User: The target is the sulfur reduction protein DsrE from Acholeplasmataceae: MKVLFHIDEISKWSLLSANIKNILKENPSLSVSVVANAEAVDLFATQISLEKNVTYFVCNNALTSRKIDKTKLVSNIEITPSGVYKILLLQEEGYKYIKP

The starting nanobody is: QVQLVESGGGLVQAGGSLRLSCAASGFTISAFPMGWYRQAPGKEREFVAAIDANDGNTYYADSVKGRFTISRDNAKNTVYLQMNSLKPEDTAVYYCAVLLLYRETRELKAIYWGQGTQVTVSS

Here is the predicted structure of the unmutated complex.
Amino acid sequence: MKVLFHIDEISKWSLLSANIKNILKENPSLSVSVVANAEAVDLFATQISLEKNVTYFVCNNALTSRKIDKTKLVSNIEITPSGVYKILLLQEEGYKYIKP
Amino acid sequence: QVQLVESGGGLVQAGGSLRLSCAASGFTISAFPMGWYRQAPGKEREFVAAIDANDGNTYYADSVKGRFTISRDNAKNTVYLQMNSLKPEDTAVYYCAVLLLYRETRELKAIYWGQGTQVTVSS
Repeated sequence: MKVLFHIDEISKWSLLSANIKNILKENPSLSVSVVANAEAVDLFATQISLEKNVTYFVCNNALTSRKIDKTKLVSNIEITPSGVYKILLLQEEGYKYIKP
Repeated sequence: QVQLVESGGGLVQAGGSLRLSCAASGFTISAFPMGWYRQAPGKEREFVAAIDANDGNTYYADSVKGRFTISRDNAKNTVYLQMNSLKPEDTAVYYCAVLLLYRETRELKAIYWGQGTQVTVSS
């Protein structure tokens, strides 16, 4: 099974982290991806901890519009041109969409 | 909706003490640094204190060091500011804030603000 979490608000980071931990506790073999866009991309320029074995996609359009230097992001993330398009592509690959 | 609600303000004599509380709803504070700021009439809002998310390290403006103590209770989703040895110069509206700490600049930036609570210290 494959699950996609979408985060677009900074305030949802703690809930997102808890949801990921809980779903992996229920099924440790899940493929988990996260797509961040809008204001949530700022999180990736801060001292956050990423969940292990989770793929994080950060929207480039949002980074650009918010004037965030891509070289200042946390390690182990992938920059995607458009967050919403990545969400579409992941759903075409069979990911189930969850927005916390 | 994210809300920060400050309480515990009031009128106090110089040398006295107050404890401010900041109750958060609509999000969980444990993942974020939290801070207190204040604004006196006719002045810009200024930093008072901050507490880190993980290790609980605390930071203070020089004007309040040794007198004020910031703390947090993550189970209650609440941040506190214990204010001792209050001075008339401490009179201000006190604001609770959710902070981000940017990695390279080490800048603390307030992203959510409370409505504020008035602290008045009479001489």

Where does it sit?

Advisor: On a patch that includes the target's Ile10, Ser11, Glu39, Asp42, Ala45 and Thr46 in helices and loops, with Gln47 and Lys72 alongside. The binder's CDR3 makes most contacts, helped by CDR1. Numbering is sequential along each chain. Every structure and binding effect described here is predicted by computation rather than measured.

User: What about L101Y with Y112T? Binder Leu101 grazes the target's Thr46 and Gln47, while Tyr112 lies against its Ser11 and hydrogen-bonds to Glu39.

Advisor: Predicted affinity falls, and the mutant has no reliable pose. Threonine may be too short to reach Glu39, but either mutation could be responsible.

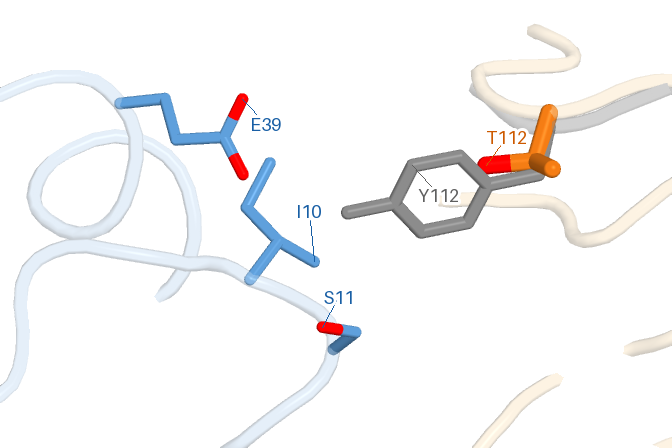
Y112T laid onto the earlier pose near target Ile10, Ser11 and Glu39, with the old side chain gray, the new one orange and target residues blue. The close-ups each come from a single predicted structure, whose polar contacts are dashed; the text counts only contacts that most of the models share.

User: And F27N with R103T? Phe27 rests on target Ser11. Arg103 contacts target Ala45, Thr46, Gln47 and Val74, hydrogen-bonding backbone to backbone with Ala45 and also to the Leu73 backbone.

Advisor: This is a poorer predicted binder, with uncertain placement. Both side chains shrink and probably cover less surface.

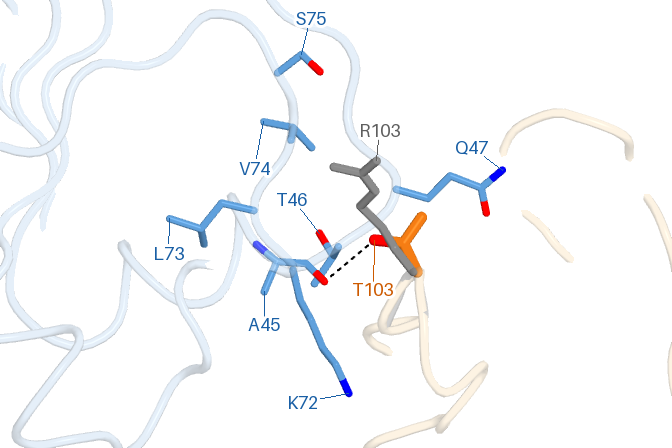
R103T near target Ala45, Thr46, Gln47 and Leu73.

User: What if R103G alone removes that arginine side chain?

Advisor: It is computed to be unfavorable, and no dependable pose emerges. Glycine could still make the backbone bond, so lost packing or added loop flexibility is the likelier cause.

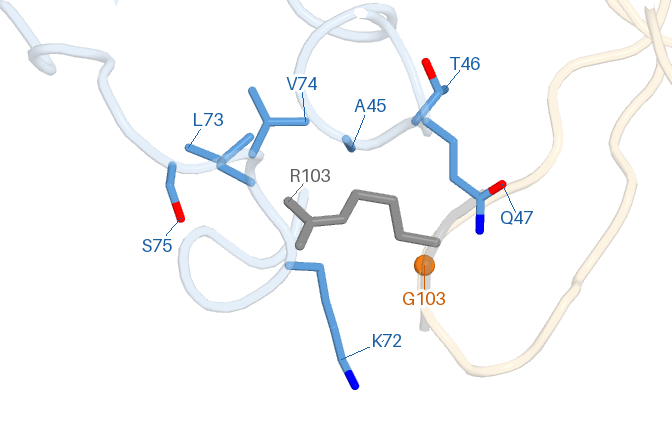
R103G near target Ala45, Thr46, Gln47 and Val74.

User: And R103W, at the same contacts?

Advisor: Predicted affinity is about unchanged, so the start remains the running best. Trp103 keeps the backbone bond and the packing on target Ala45, Thr46 and Gln47, but loses Leu73 and Val74. Binder Tyr102 gains packing on target Asp42. Bulk apparently matters more here than charge.

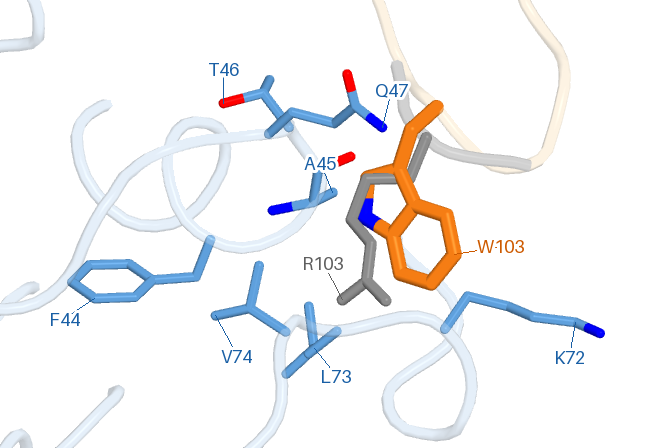
R103W near target Ala45, Thr46 and Gln47.

User: Binder Leu100 sits against target Ile10 and Thr46. What does L100V do?

Advisor: It lowers predicted affinity and leaves the pose uncertain. The shorter valine may fail to span those residues.

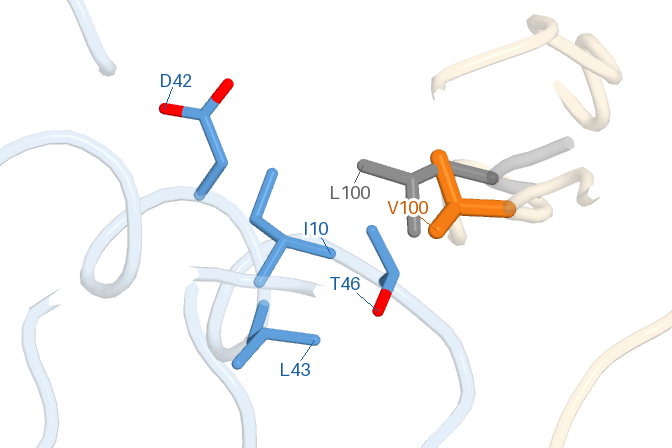
L100V near target Ile10, Asp42 and Thr46.

User: Binder Ile111 also touches target Ile10. How about I111V?

Advisor: Predicted affinity rises, making this the running best. Val111 still meets Ile10, and binder Tyr112 gains packing on target Glu39. Trimming a methyl group may let the neighboring ring settle closer.

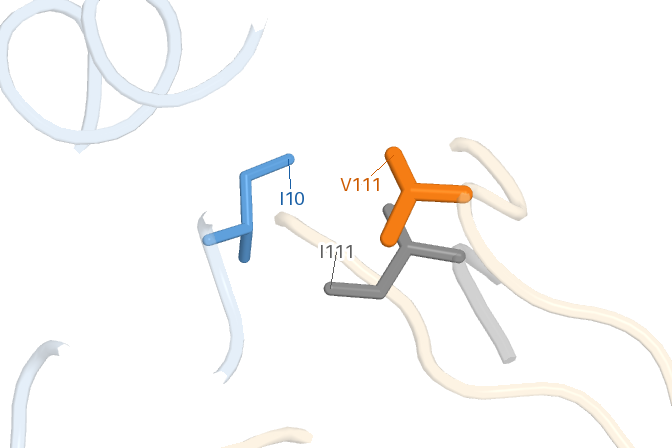
I111V beside target Ile10.

User: On that background, what of L100V with Y102A? Leu100 contacts target Ile10, Asp42 and Thr46. Tyr102 hydrogen-bonds to Asp42 and lies against it and Ala45.

Advisor: Predicted affinity falls sharply, with no trustworthy pose. L100V was already unfavorable, and alanine probably compounds that by giving up the ring and its hydrogen bond.

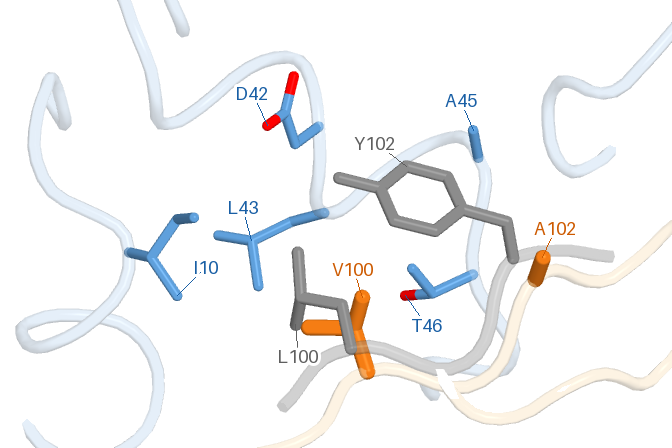
L100V and Y102A near target Ile10, Asp42, Ala45 and Thr46.

User: And Y102F with Y112M? Besides Tyr102's bond to target Asp42, Tyr112 now contacts target Ile10, Ser11 and Glu39, hydrogen-bonding to Glu39 and the Ser11 backbone.

Advisor: The mutant is a much poorer predicted binder and cannot be placed confidently. Neither replacement has a hydroxyl to offer the target's carboxylates, a plausible cause, though their shares can't be separated.

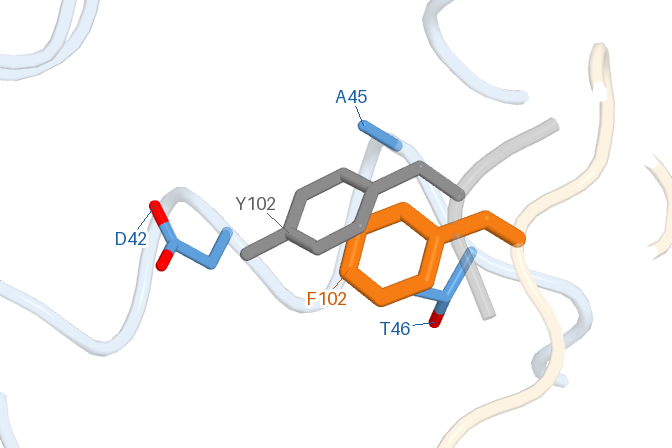
Y102F near target Asp42, Ala45 and Thr46.

User: How does A31T fare with L101Y? Ala31 only brushes target Ser14, as Leu101 does Thr46 and Gln47.

Advisor: The pair is computed to be unfavorable. Thr31 touches and hydrogen-bonds to Ser14, and Tyr101 stays marginal. Binder Phe32 gains target Ser11, while Arg103 loses target Val74. These contacts don't clearly explain the drop.

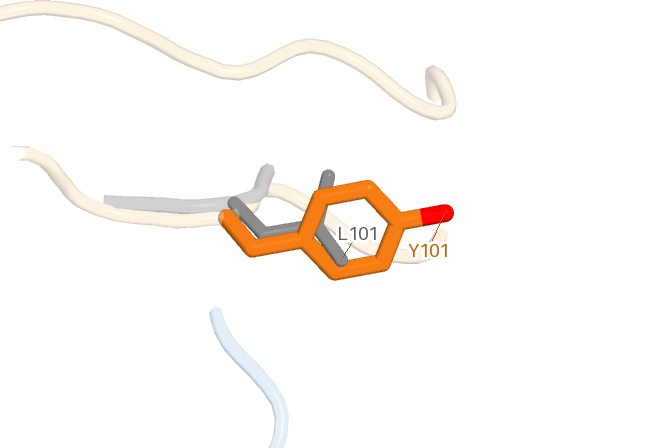
L101Y, with no target residue close enough to be drawn.

User: What about Y102V alone, replacing the tyrosine on target Asp42 and Ala45?

Advisor: Predicted affinity falls. Val102 loses Asp42 and hardly reaches Ala45. Binder Leu101 gains packing and a backbone hydrogen bond with target Gln47, and Phe32 gains target Ser11, but these seemingly cannot replace the tyrosine's hold on Asp42.

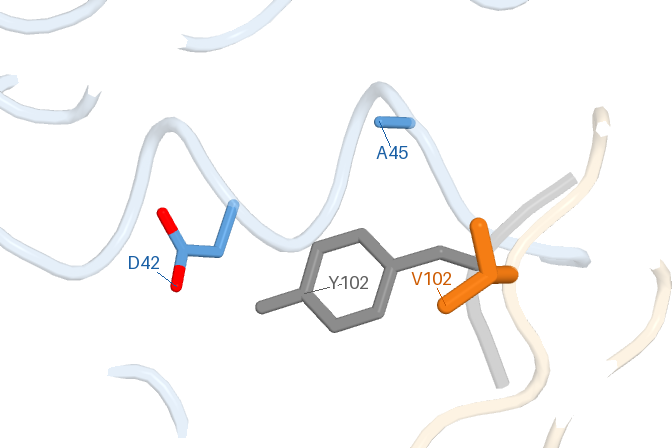
Y102V near target Asp42 and Ala45.

User: And L100Y with R103S? Leu100 spans target Ile10, Asp42 and Thr46, while Arg103 contacts Ala45, Thr46, Leu73 and Val74.

Advisor: This is computed to be strongly unfavorable, with no credible pose. Tyrosine may crowd position 100, serine may cover too little at 103, or both.

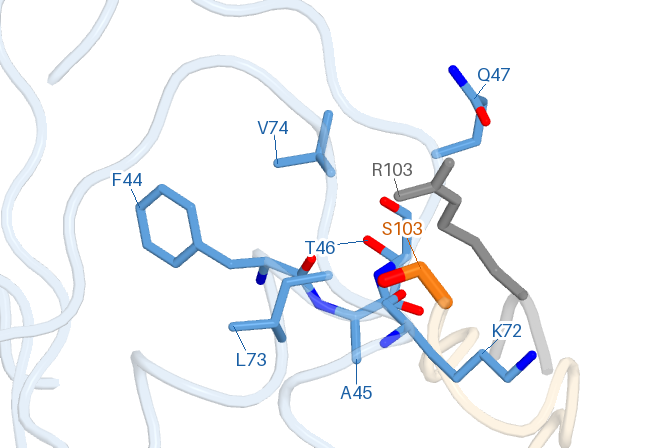
R103S laid onto the earlier pose near target Ala45, Thr46 and Val74.

User: What do A31G and D55G do? Ala31 grazes target Ser14, and Asp55 in CDR2 has no lasting target contact.

Advisor: Predicted affinity holds roughly level, and the running best stays. Neither glycine steadily touches the target, so there was probably little to lose.

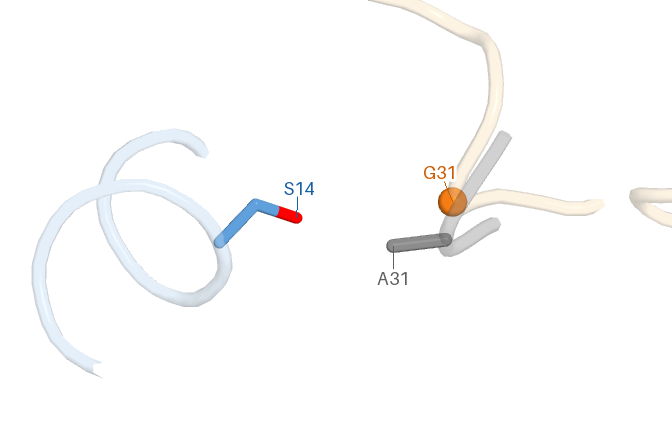
A31G near target Ser14.

User: And Y112N, replacing the ring against target Ile10, Ser11 and Glu39?

Advisor: Predicted affinity drops steeply, and the placement becomes unreliable. Asparagine can hydrogen-bond, but likely lacks tyrosine's reach and broad face.

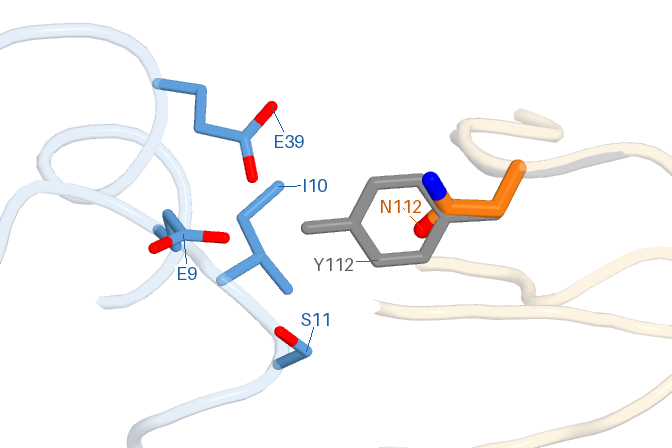
Y112N laid onto the earlier pose near target Ile10, Ser11 and Glu39.

User: What about F27L with Y112H, changing that tyrosine and the phenylalanine on target Ser11?

Advisor: It is a poorer predicted binder. Leu27 still rests on Ser11, but His112 only skims target Glu39, without the hydrogen bonds. That points toward position 112, although neither mutation is isolated.

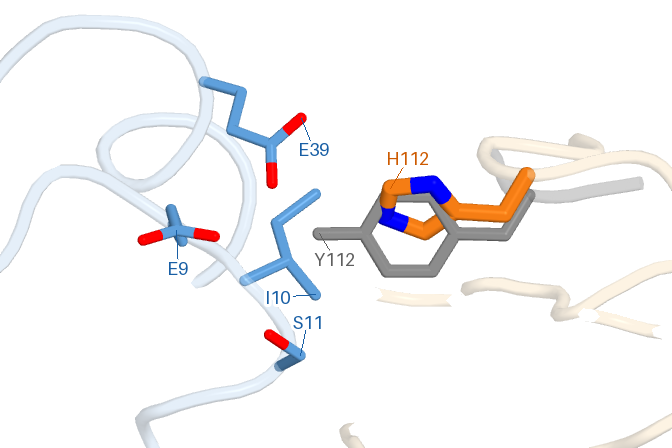
Y112H near target Ile10, Ser11 and Glu39.

User: And L100F, amid target Ile10, Asp42 and Thr46?

Advisor: The computed effect is very unfavorable, and no pose is convincing. Since valine also fares poorly, the space seems to suit leucine's particular size and shape.

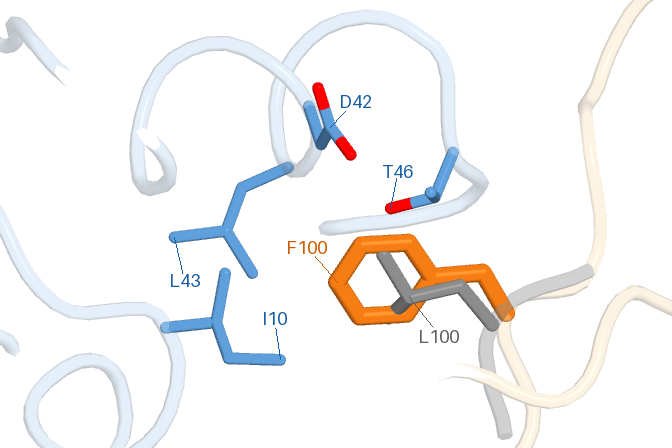
L100F near target Ile10, Asp42, Leu43 and Thr46.

User: How about R103M with E104P? Arg103 reaches from target Ala45 and Thr46 to Leu73 and Val74, and Glu104 leans on target Lys72.

Advisor: Predicted affinity rises, and both mutations join I111V in the running best. Met103 keeps the Ala45 backbone bond and lies on Thr46 and Gln47, giving up Leu73 and Val74. Pro104 still meets Lys72, and binder Phe32 gains target Ser11. Methionine may supply enough packing while proline stiffens the loop, but neither can be credited alone.

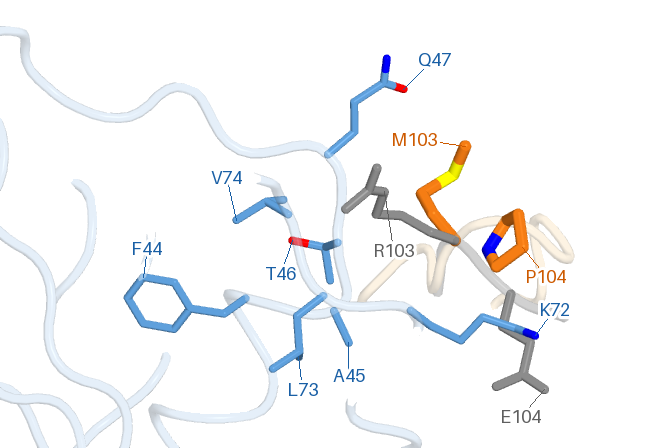
R103M and E104P near target Ala45, Thr46, Gln47 and Lys72.

User: And T28S with L101R? Thr28 has no steady target contact, and Leu101 just skirts target Ala45, Thr46 and Gln47.

Advisor: The mutant is a better predicted binder and becomes the running best. Ser28 stays clear of the target and Arg101 is as marginal as leucine was, so the contacts leave the gain unexplained.

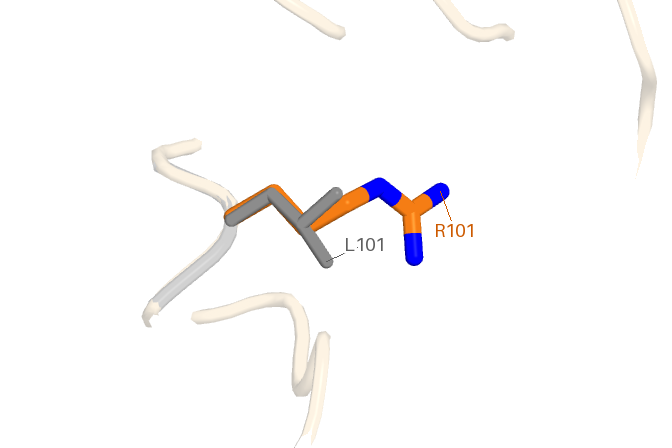
L101R, with no target residue near enough to be drawn.

User: Which design is best overall?

Advisor: The one carrying T28S, L101R, R103M, E104P and I111V, a far better predicted binder than the start, with a confidently modelled interface: QVQLVESGGGLVQAGGSLRLSCAASGFSISAFPMGWYRQAPGKEREFVAAIDANDGNTYYADSVKGRFTISRDNAKNTVYLQMNSLKPEDTAVYYCAVLLRYMPTRELKAVYWGQGTQVTVSS

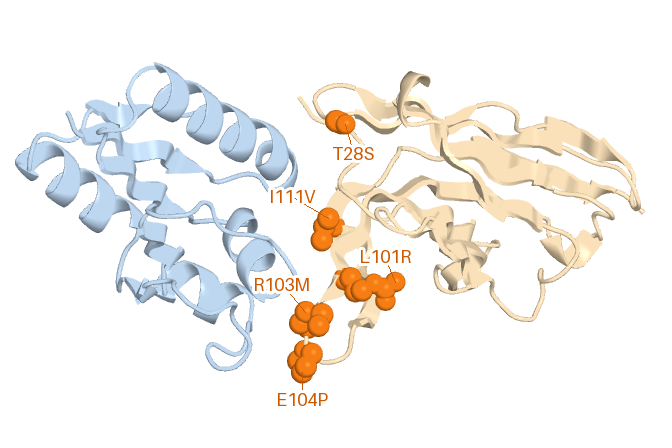
The whole final complex, target pale blue and binder pale orange, with side chains that differ from the start as orange spheres.

User: So what does this target want from a binder?

Advisor: The predictions favor tyrosines at binder positions 102 and 112, hydrogen-bonding to target Asp42 and Glu39, with Tyr112 also covering Ile10 and Ser11. They favor leucine at 100 against target Ile10, Asp42 and Thr46, and valine over isoleucine at 111. Binder Phe27 and Phe32 add packing around target Ser11.

Position 103 makes a backbone bond to target Ala45 and seems to need a long or bulky side chain, charged or not. Methionine there is favored together with proline at 104, and Arg101 together with Ser28.

The predictions argue against replacing either tyrosine, shrinking or enlarging Leu100, or putting a small residue at 103. Both mutants carrying Tyr101 also fare worse, though it never appears alone.